# Substitutions in an antibody Fv against an ArsR-type protein

The target was a bacterial HTH arsR-type domain-containing protein.

Target sequence: MCNSNDSDVKAKFIRGFADKTRLQILQCMMDGEKTVSEIVEITQGNQSNISQHLNCLKGCGIILGRQEGKYVHYSLRNKQIEQLLTMFDVVFREVQNAVASCDKNDACLSQKGENAHDR

Starting Fv, numbered sequentially along each chain: VH: QVQLVQSGAEVKKPGSSVKVSCKASGGSSSIPFLSWVRQAPGQGLEYLGWIFSLLGTTKYNEKFKGRVTITADKSTSTAYMELSSLRSEDTAVYYCARGNRGESHSLFNFEYWGQGTMVTVSS VL: DVVMTQSPLSLPVTLGQPASISCRSSQSLVDSYGYIFLYWFQQRPGQSPRRLIYKGSVRSSGVPDRFSGSGSGTDFTLKISRVEAEDVGVYYCMQSIQLPLTFGQGTKLEIK

Computed backbone of the complex, before any changes:
């Protein structure tokens, strides 16, 4: 039973991972849950920017938040997300040279960067 | 019940390098985040740097001007600290340390410490 | 760098009497959420450091309740209500709000 609109929603889901900072944040949680402070310590990034990415990842269903008073402990949604991230790495290592030198892909991504709040 | 077990004592000449290992064992032994601290004889504690092995991210105390290199081997749960261009002032006990997950909102909450590795630099 | 200043550096104490160690930082160790990035470590002779206190005042598991931490902002205190022979050693404060991590100079506690 195939749903023709599943591709649009699936593409939206996949786009949730397609950001350098988000990929780094997700790796921070591969060994367990983390707070914003801990993710900032690892990435040495801007706390407001990290919080924005976490909110987006949570809104996309990729991560969960566990409330502890005024703090949130973020984790990967489940083992299947963890396995997906692992498989991304396995496949990426096979194609990484081709991807790194693909000028056409870079051009397409630049044209679609509408919400540049990261500046 | 995590234990951090370090390599044995070393005696080195000035100008050489030393590489100290720190292996996690017991309990839940996957430790992607690890820090290094040293203590010269009769002196206080001094931070060297840290590694997050899942990203390969490292950060060093600038005081050491690139003489410190921290690496990790995830397959063996072992981290390494290498100090190059050794000087007599580098004579110290070197410790690895890590935090305990869920107790703190900082990875530097050093609940677990290795037993220490004495490095002696003498001519 | 955040400067951590301990006092006293040497602390002789009579068994059973209280002891108090001060730690002052050159900037606040409290974040906007009220989290305190201040720790106390004990180092007994010939041993690795042992974490006593984190979050400024929370005792680590297995630390006797005669140890207490207090303070906020830039001024912190470690107190021992009744010093015992096993408390001999050097005590360090540490901050983790900013890299590089920095420690106080240490306070050597001795029984007189």
């Amino acid at each position: 039973m195939c749903n023709s609109n599943d591709s649009d929603v699936k593409a939206k889901f996949i786009r949730g991972f397609a950001d350098k900072t988000r990929l780094q944040i997700l790796q921070c949680m591969m060994d367990g849950e983390k707070t914003v402070s801990e993710i900032v310590e690892i990435t040495q990034g801007n706390q407001s920017n990290i919080s924005q990415h976490l909110n987006c990842l949570k809104g996309c269903g990729i991560i969960l938040g566990r409330q502890e008073g005024k703090y949130v402990h973020y984790s990967l949604r489940n083992k299947q997300i963890e396995q997906l991230l692992t498989m991304f790495d396995v496949v990426f290592r096979e194609v990484q040279n081709a991807v790194a030198s693909c000028d056409k892909n870079d051009a397409c991504l630049s044209q679609k960067g509408e919400n540049a709040h990261d500046r | 019940q995590v234990q951090l077990v370090q390599s044995g004592a070393e005696v080195k000449k000035p100008g050489s390098s030393v590489k100290v290992s720190c292996k996690a064992s017991g309990g839940s032994s996957s430790i992607p985040f690890l820090s290094w601290v040293r203590q010269a004889p009769g002196q206080g504690l001094e931070y060297l740097g840290w590694i997050f092995s899942l990203l390969g991210t490292t950060k060093y105390n600038e005081k050491f001007k690139g003489r410190v290199t921290i690496t990790a081997d995830k397959s063996t749960s072992t981290a390494y600290m290498e100090l190059s261009s050794l000087r007599s002032e580098d004579t110290a006990v070197y410790y690895c340390a890590r935090g305990n997950r869920g107790e703190s909102h900082s990875l530097f909450n050093f609940e677990y410490w290795g037993q220490g590795t004495m490095v002696t630099v003498s001519s | 760098d955040v400067v951590m200043t301990q006092s006293p550096l040497s602390l002789p104490v009579t068994l059973g009497q209280p002891a108090s160690i001060s730690c002052r930082s050159s900037q606040s160790l409290v974040d906007s959420y009220g989290y305190i990035f201040l720790y106390w470590f004990q180092q007994r002779p010939g041993q690795s450091p042992r974490r006593l206190i984190y979050k400024g005042s929370v005792r680590s598991s297995g630390v006797p309740d005669r140890f207490s931490g207090s303070g906020s902002g830039t001024d912190f205190t470690l107190k021992i209500s009744r010093v015992e022979a096993e408390d001999v050693g050097v005590y360090y404060c540490m901050q983790s709000i900013q890299l590089p991590l920095t420690f106080g100079q240490g306070t050597k506690l001795e029984i007189k």

Every structure and binding outcome here was predicted by computation, and none came from an experiment.

## Variant 1: VH P32A, VH F108M and VL Y35A

VH P32 rested against target D31, VH F108 against target E41, and VL Y35 against target Y71. Replacing all three was predicted to be harmless, and the starting design remained the reference.

Both alanines kept their partners, whereas VH M108 had no lasting contact. VH S106 lost its hydrogen bond to target E41, but VH T57 gained one to the backbone of target I42. These and other shifts may have cancelled out.

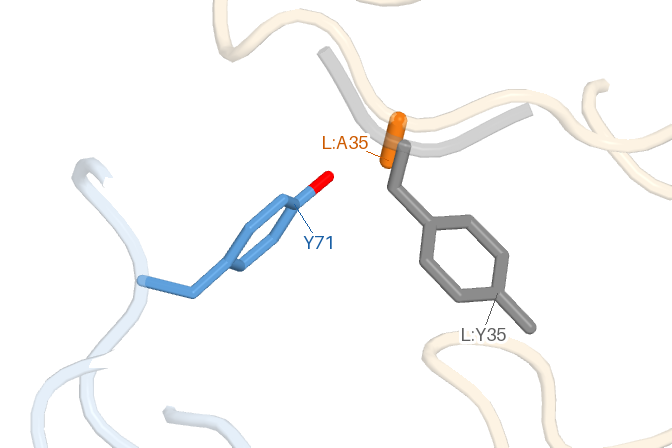
VL Y35A beside target Y71, with the old binder overlaid on the new pose (old side chain gray, new orange, target blue). Here and below, any dashes link polar atoms that lie close in one sampled model; some don't hold up in repeat predictions, and the text doesn't count them.

## Variant 2: VL D31S

Serine replaced VL D31, a CDR-L1 residue that only grazed target S37. The substitution was predicted to be very harmful and was dropped. No reliable pose emerged, and the faint original contact did not explain so large a loss.

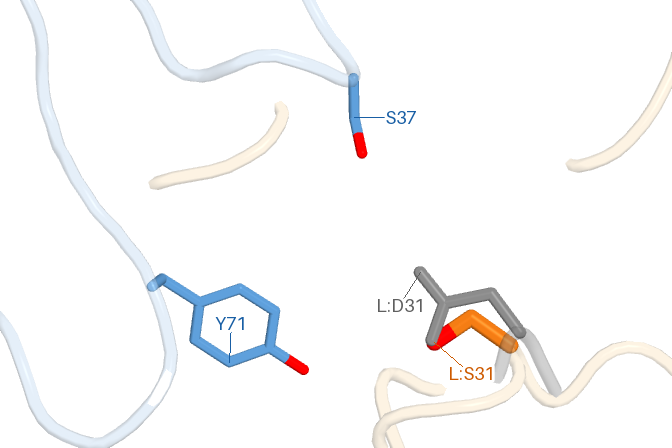
VL D31S overlaid on the reference pose, with target S37 and Y71.

## Variant 3: VH L107V

In CDR-H3, VH L107 lay against target K34, E38 and I42, and its backbone hydrogen-bonded to target E41. Shortening it to valine was predicted to be harmless, leaving the reference unchanged.

Valine kept only target K34 and E38, while VH F52 picked up target Q27. The full reach of leucine seemed dispensable.

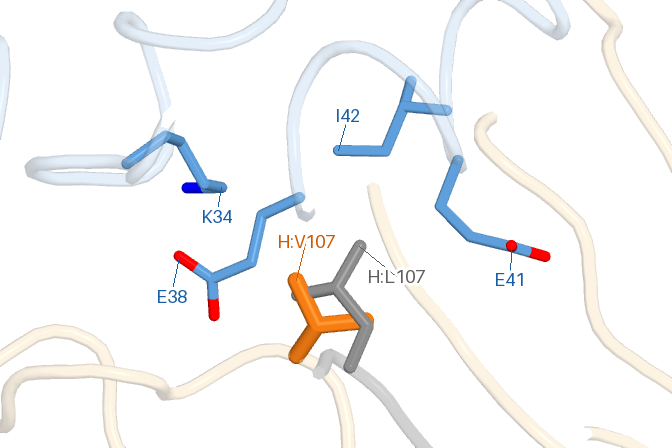
VH L107V with target K34, E38, E41 and I42.

## Variant 4: VH L107Y

The same leucine, beside target K34, E38 and I42, became tyrosine. This was predicted to be harmful and was not kept.

Tyrosine preserved all of leucine's contacts, and VH R101 added a salt bridge to target E38, so the contacts did not account for the result. A large, rigid ring may have fitted less comfortably than an aliphatic chain.

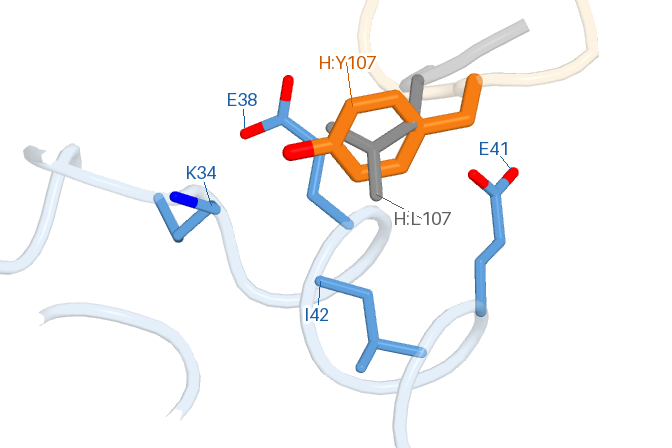
VH L107Y with target K34, E38, E41 and I42.

## Variant 5: VH P32F

Phenylalanine replaced the CDR-H1 proline that sat against target D31. Predicted to be helpful, this variant became the reference.

VH F32 itself only brushed target D31, but neighboring VH I31 now met target M30 and D31, and VH W50 hydrogen-bonded to target E41. VH L54, H105 and S106 lost contacts with target D31, T35 and E41, respectively. The benefit probably came from resettling of the loops more than from the ring's own contact.

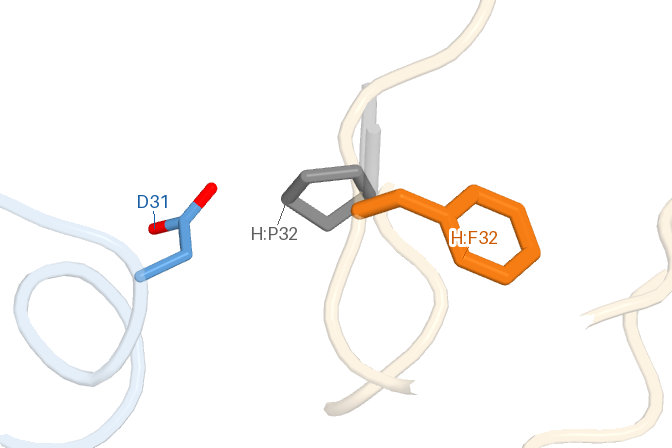
VH P32F beside target D31.

## Variant 6: VL L29V

VL L29, which had no persistent target contact, became valine. The change was predicted to be helpful and was carried into the reference.

Valine did not engage the target either. An effect on the shape of CDR-L1 was plausible, although the contacts offered no explanation.

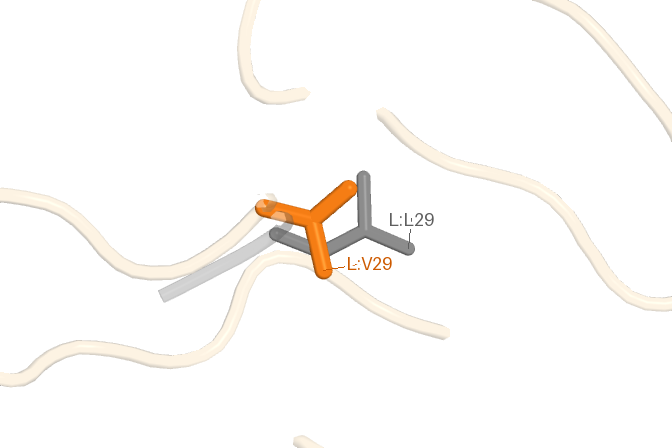
VL L29V, with no target residue near enough to draw.

## Variant 7: VH T58S, VH N109S and VL F37W

These substitutions fell in CDR-H2, CDR-H3 and CDR-L1, at residues without stable target contacts. Together they were predicted to be helpful, and all three entered the reference.

Neither serine engaged the target, and VL W37 just reached target Y71. Elsewhere, salt bridges formed from VH K59 to target E41 and from VH R98 to target D31. VH S104 exchanged its hydrogen bond to target E68 for one to E33, and VH L107 lost its packing against target E41. Better charge pairing may have driven the gain, but no single substitution could be credited.

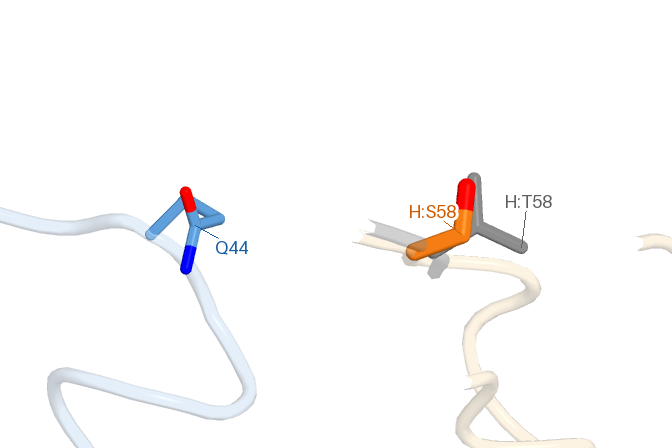
VH T58S with target Q44.

## Variant 8: VH E111A

Alanine replaced VH E111, a CDR-H3 residue with no regular partner on the target. Removing the charge was predicted to be harmless, and the reference stood. Alanine also made no steady contact, suggesting that this side chain mattered little to recognition.

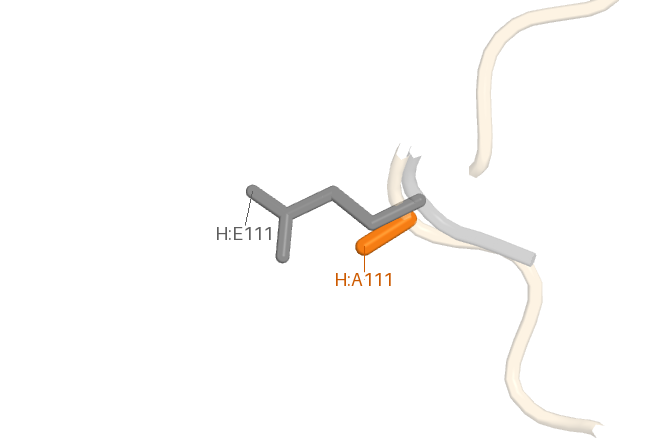
VH E111A, with no target residue within drawing range.

## Variant 9: VL D31Y

By now VL D31 hydrogen-bonded to target Y71. Tyrosine in its place was predicted to be severely harmful and was rejected.

The complex could not be modelled with confidence. Since a small serine and a large tyrosine had both fared poorly, the position seemed to need aspartate's charge or hydrogen-bonding geometry.

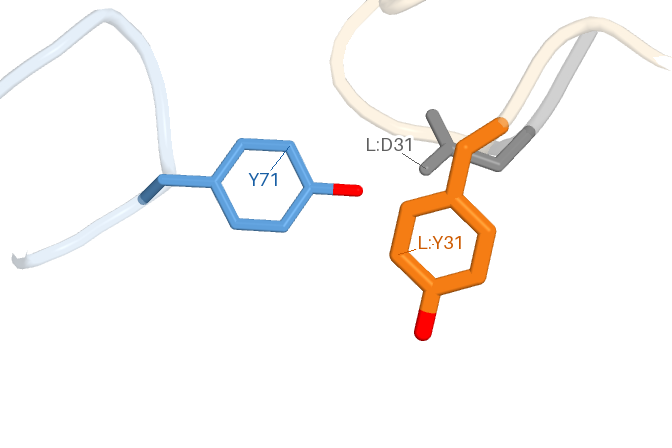
VL D31Y overlaid on the reference pose beside target Y71.

## Variant 10: VH L54I, VH R101K and VL Y33D

VH L54 touched target Q27 and M30, VH R101 formed a salt bridge with target D31, and VL Y33 lay against target K70 and Y71. The combined replacement was predicted to be harmful and was set aside.

VH I54 lost target M30, and VH K101 touched target D31 without the salt bridge. VL D33 kept both partners and added a salt bridge to target K70. The VH losses may have outweighed that gain, though the effects were not separated.

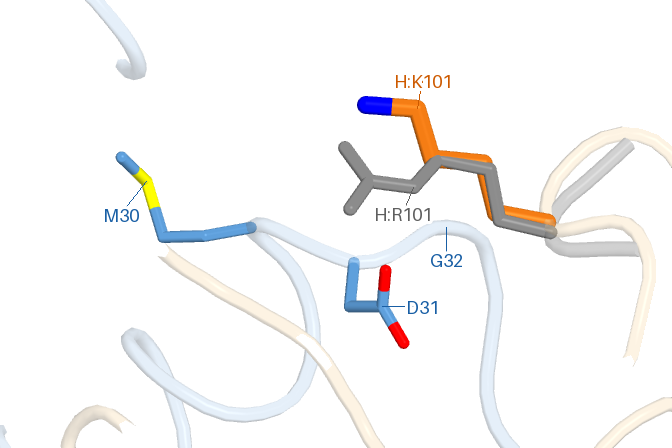
VH R101K with target M30, D31 and G32.

## Variant 11: VH T57Y

Tyrosine replaced VH T57, which hydrogen-bonded to the backbone of target I42. The prediction was strongly harmful, so threonine stayed.

No dependable pose was found. Tyrosine carries its hydroxyl much farther out, and it probably could not preserve the bond without crowding the target.

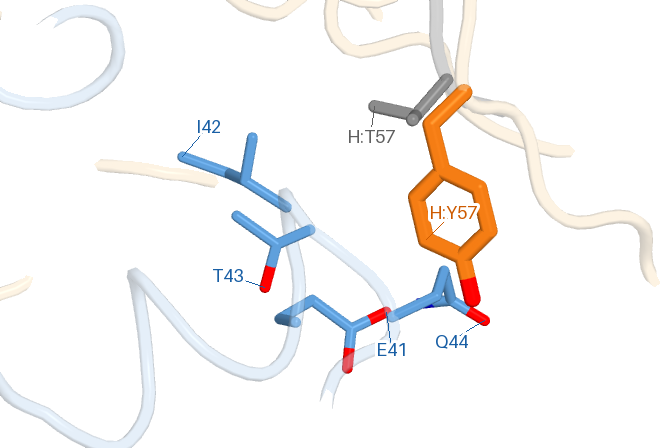
VH T57Y overlaid on the reference pose, with target E41, I42, T43 and Q44.

## Variant 12: VH F52V, VH R98H and VL D31I

VH F52 covered target Q27, C28 and I42, VH R98 paired with target D31, and VL D31 bonded to target Y71. Changing them together was predicted to be very harmful, and none of the changes was kept.

The binding pose was uncertain. Given the earlier results, losing VL D31 might have sufficed, so the cost of each VH substitution remained unknown.

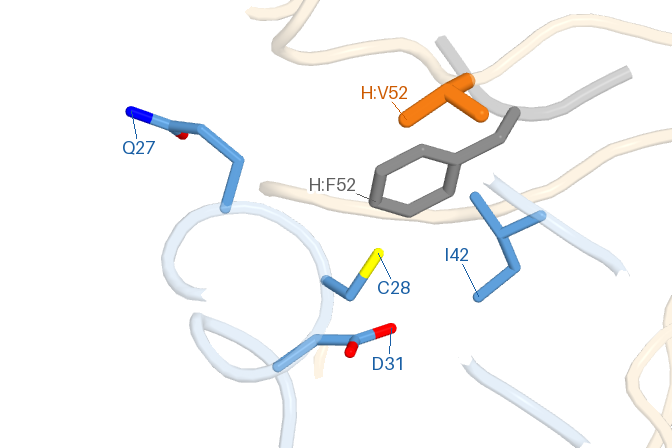
VH F52V with target Q27, C28, D31 and I42.

## Variant 13: VH L107M

VH L107, still against target K34, E38 and I42, became methionine. This was predicted to be harmless but did not displace the reference.

Methionine retained those contacts and also reached target E41. Alongside valine and tyrosine, it suggested a site that accepted several aliphatic shapes more readily than an aromatic one.

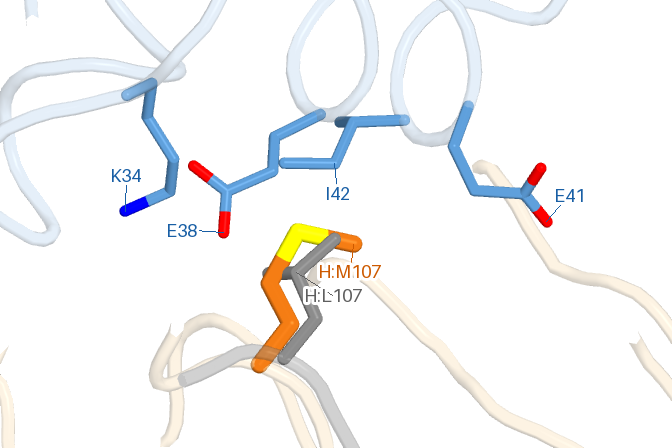
VH L107M with target K34, E38, E41 and I42.

## Variant 14: VH L55I

VH L55 leaned on target Q24 and Q27. Its isomer, isoleucine, was predicted to be harmless, and the reference kept leucine.

Both contacts survived, suggesting that branching mattered little here. A close approach between the positive charges of VH K74 and target R93 disappeared without evident benefit.

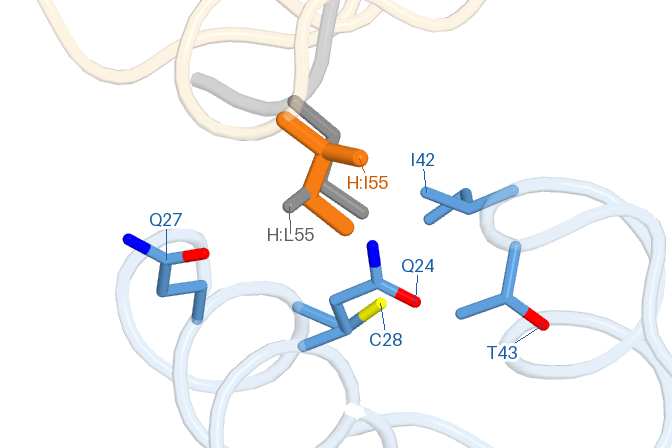
VH L55I with target Q24, Q27, C28, I42 and T43.

## Variant 15: VH W50V

VH W50 lay across target E41 and I42 and hydrogen-bonded to the glutamate. Valine was predicted to be highly harmful there and was discarded.

No trustworthy pose remained. The likely cause was the loss of both the broad indole surface and its hydrogen-bond donor.

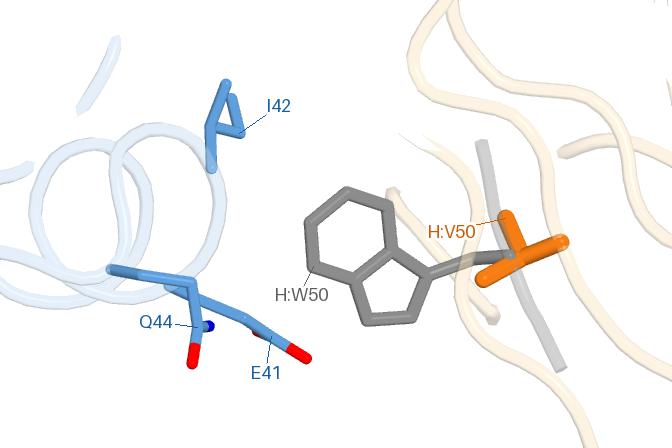
VH W50V with target E41, I42 and Q44.

## Variant 16: VL W37M

Methionine replaced VL W37, which only skimmed target Y71. The substitution was predicted to be harmful, and tryptophan was retained.

Methionine had no lasting target contact. The VH K59 and R98 salt bridges vanished, as did the bond from VH S104 to target E33. All had appeared in variant 7, suggesting that tryptophan supported them indirectly, perhaps by positioning the VH loops.

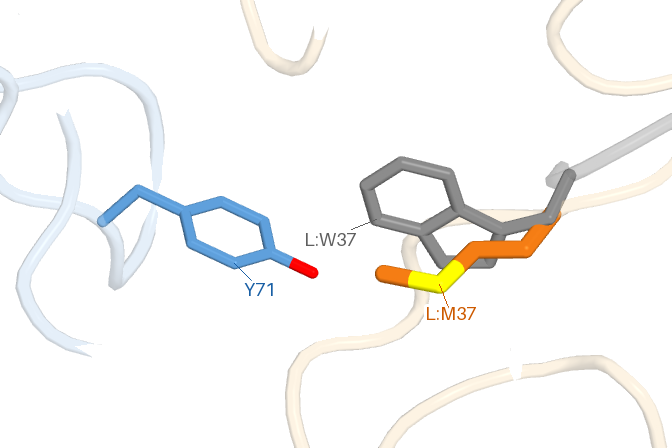
VL W37M beside target Y71.

## The final design and what the target favored

Variant 7 was the best overall, with predicted binding far better than that of the start. It carried VH P32F, T58S and N109S, plus VL L29V and F37W.

Final sequences: VH: QVQLVQSGAEVKKPGSSVKVSCKASGGSSSIFFLSWVRQAPGQGLEYLGWIFSLLGTSKYNEKFKGRVTITADKSTSTAYMELSSLRSEDTAVYYCARGNRGESHSLFSFEYWGQGTMVTVSS VL: DVVMTQSPLSLPVTLGQPASISCRSSQSVVDSYGYIWLYWFQQRPGQSPRRLIYKGSVRSSGVPDRFSGSGSGTDFTLKISRVEAEDVGVYYCMQSIQLPLTFGQGTKLEIK

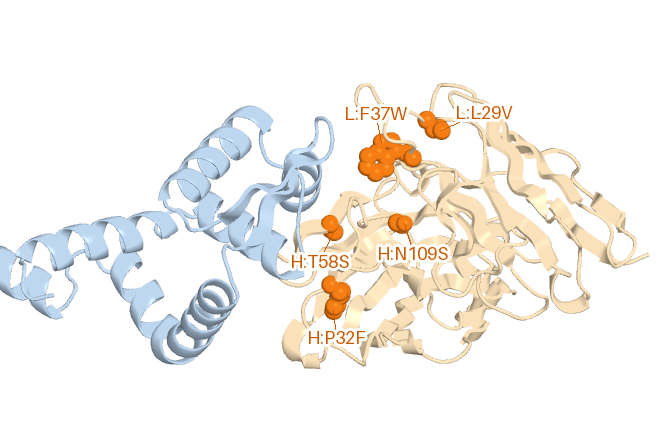
The final complex, with the target pale blue, the binder pale orange and side chains that differ from the start as orange spheres.

The predictions favored aromatic side chains at VH F33, W50 and F52 around target I42, with a short hydrogen-bond donor at VH T57 for its backbone. Aliphatic residues suited VH I31, L54 and L55 along target Q24, Q27 and M30, and VH L107 beside target K34 and E38.

In the modelled complex, acidic target residues took basic or hydrogen-bonding partners: VH R98 and R101 for target D31, VH K59 for target E41, VH S104 for target E33 and VH H105 for target E68. Target Y71 was met by the rings of VH H105, VL Y33 and VL Y35, and by the carboxylate of VL D31.

The gains came from positions with little direct contact in the final model, so the predictions favored tuning these supporting residues while preserving the main contacts. They argued against replacing VL D31, shrinking VH W50 or VL W37, and placing a bulky tyrosine at VH 57 or 107.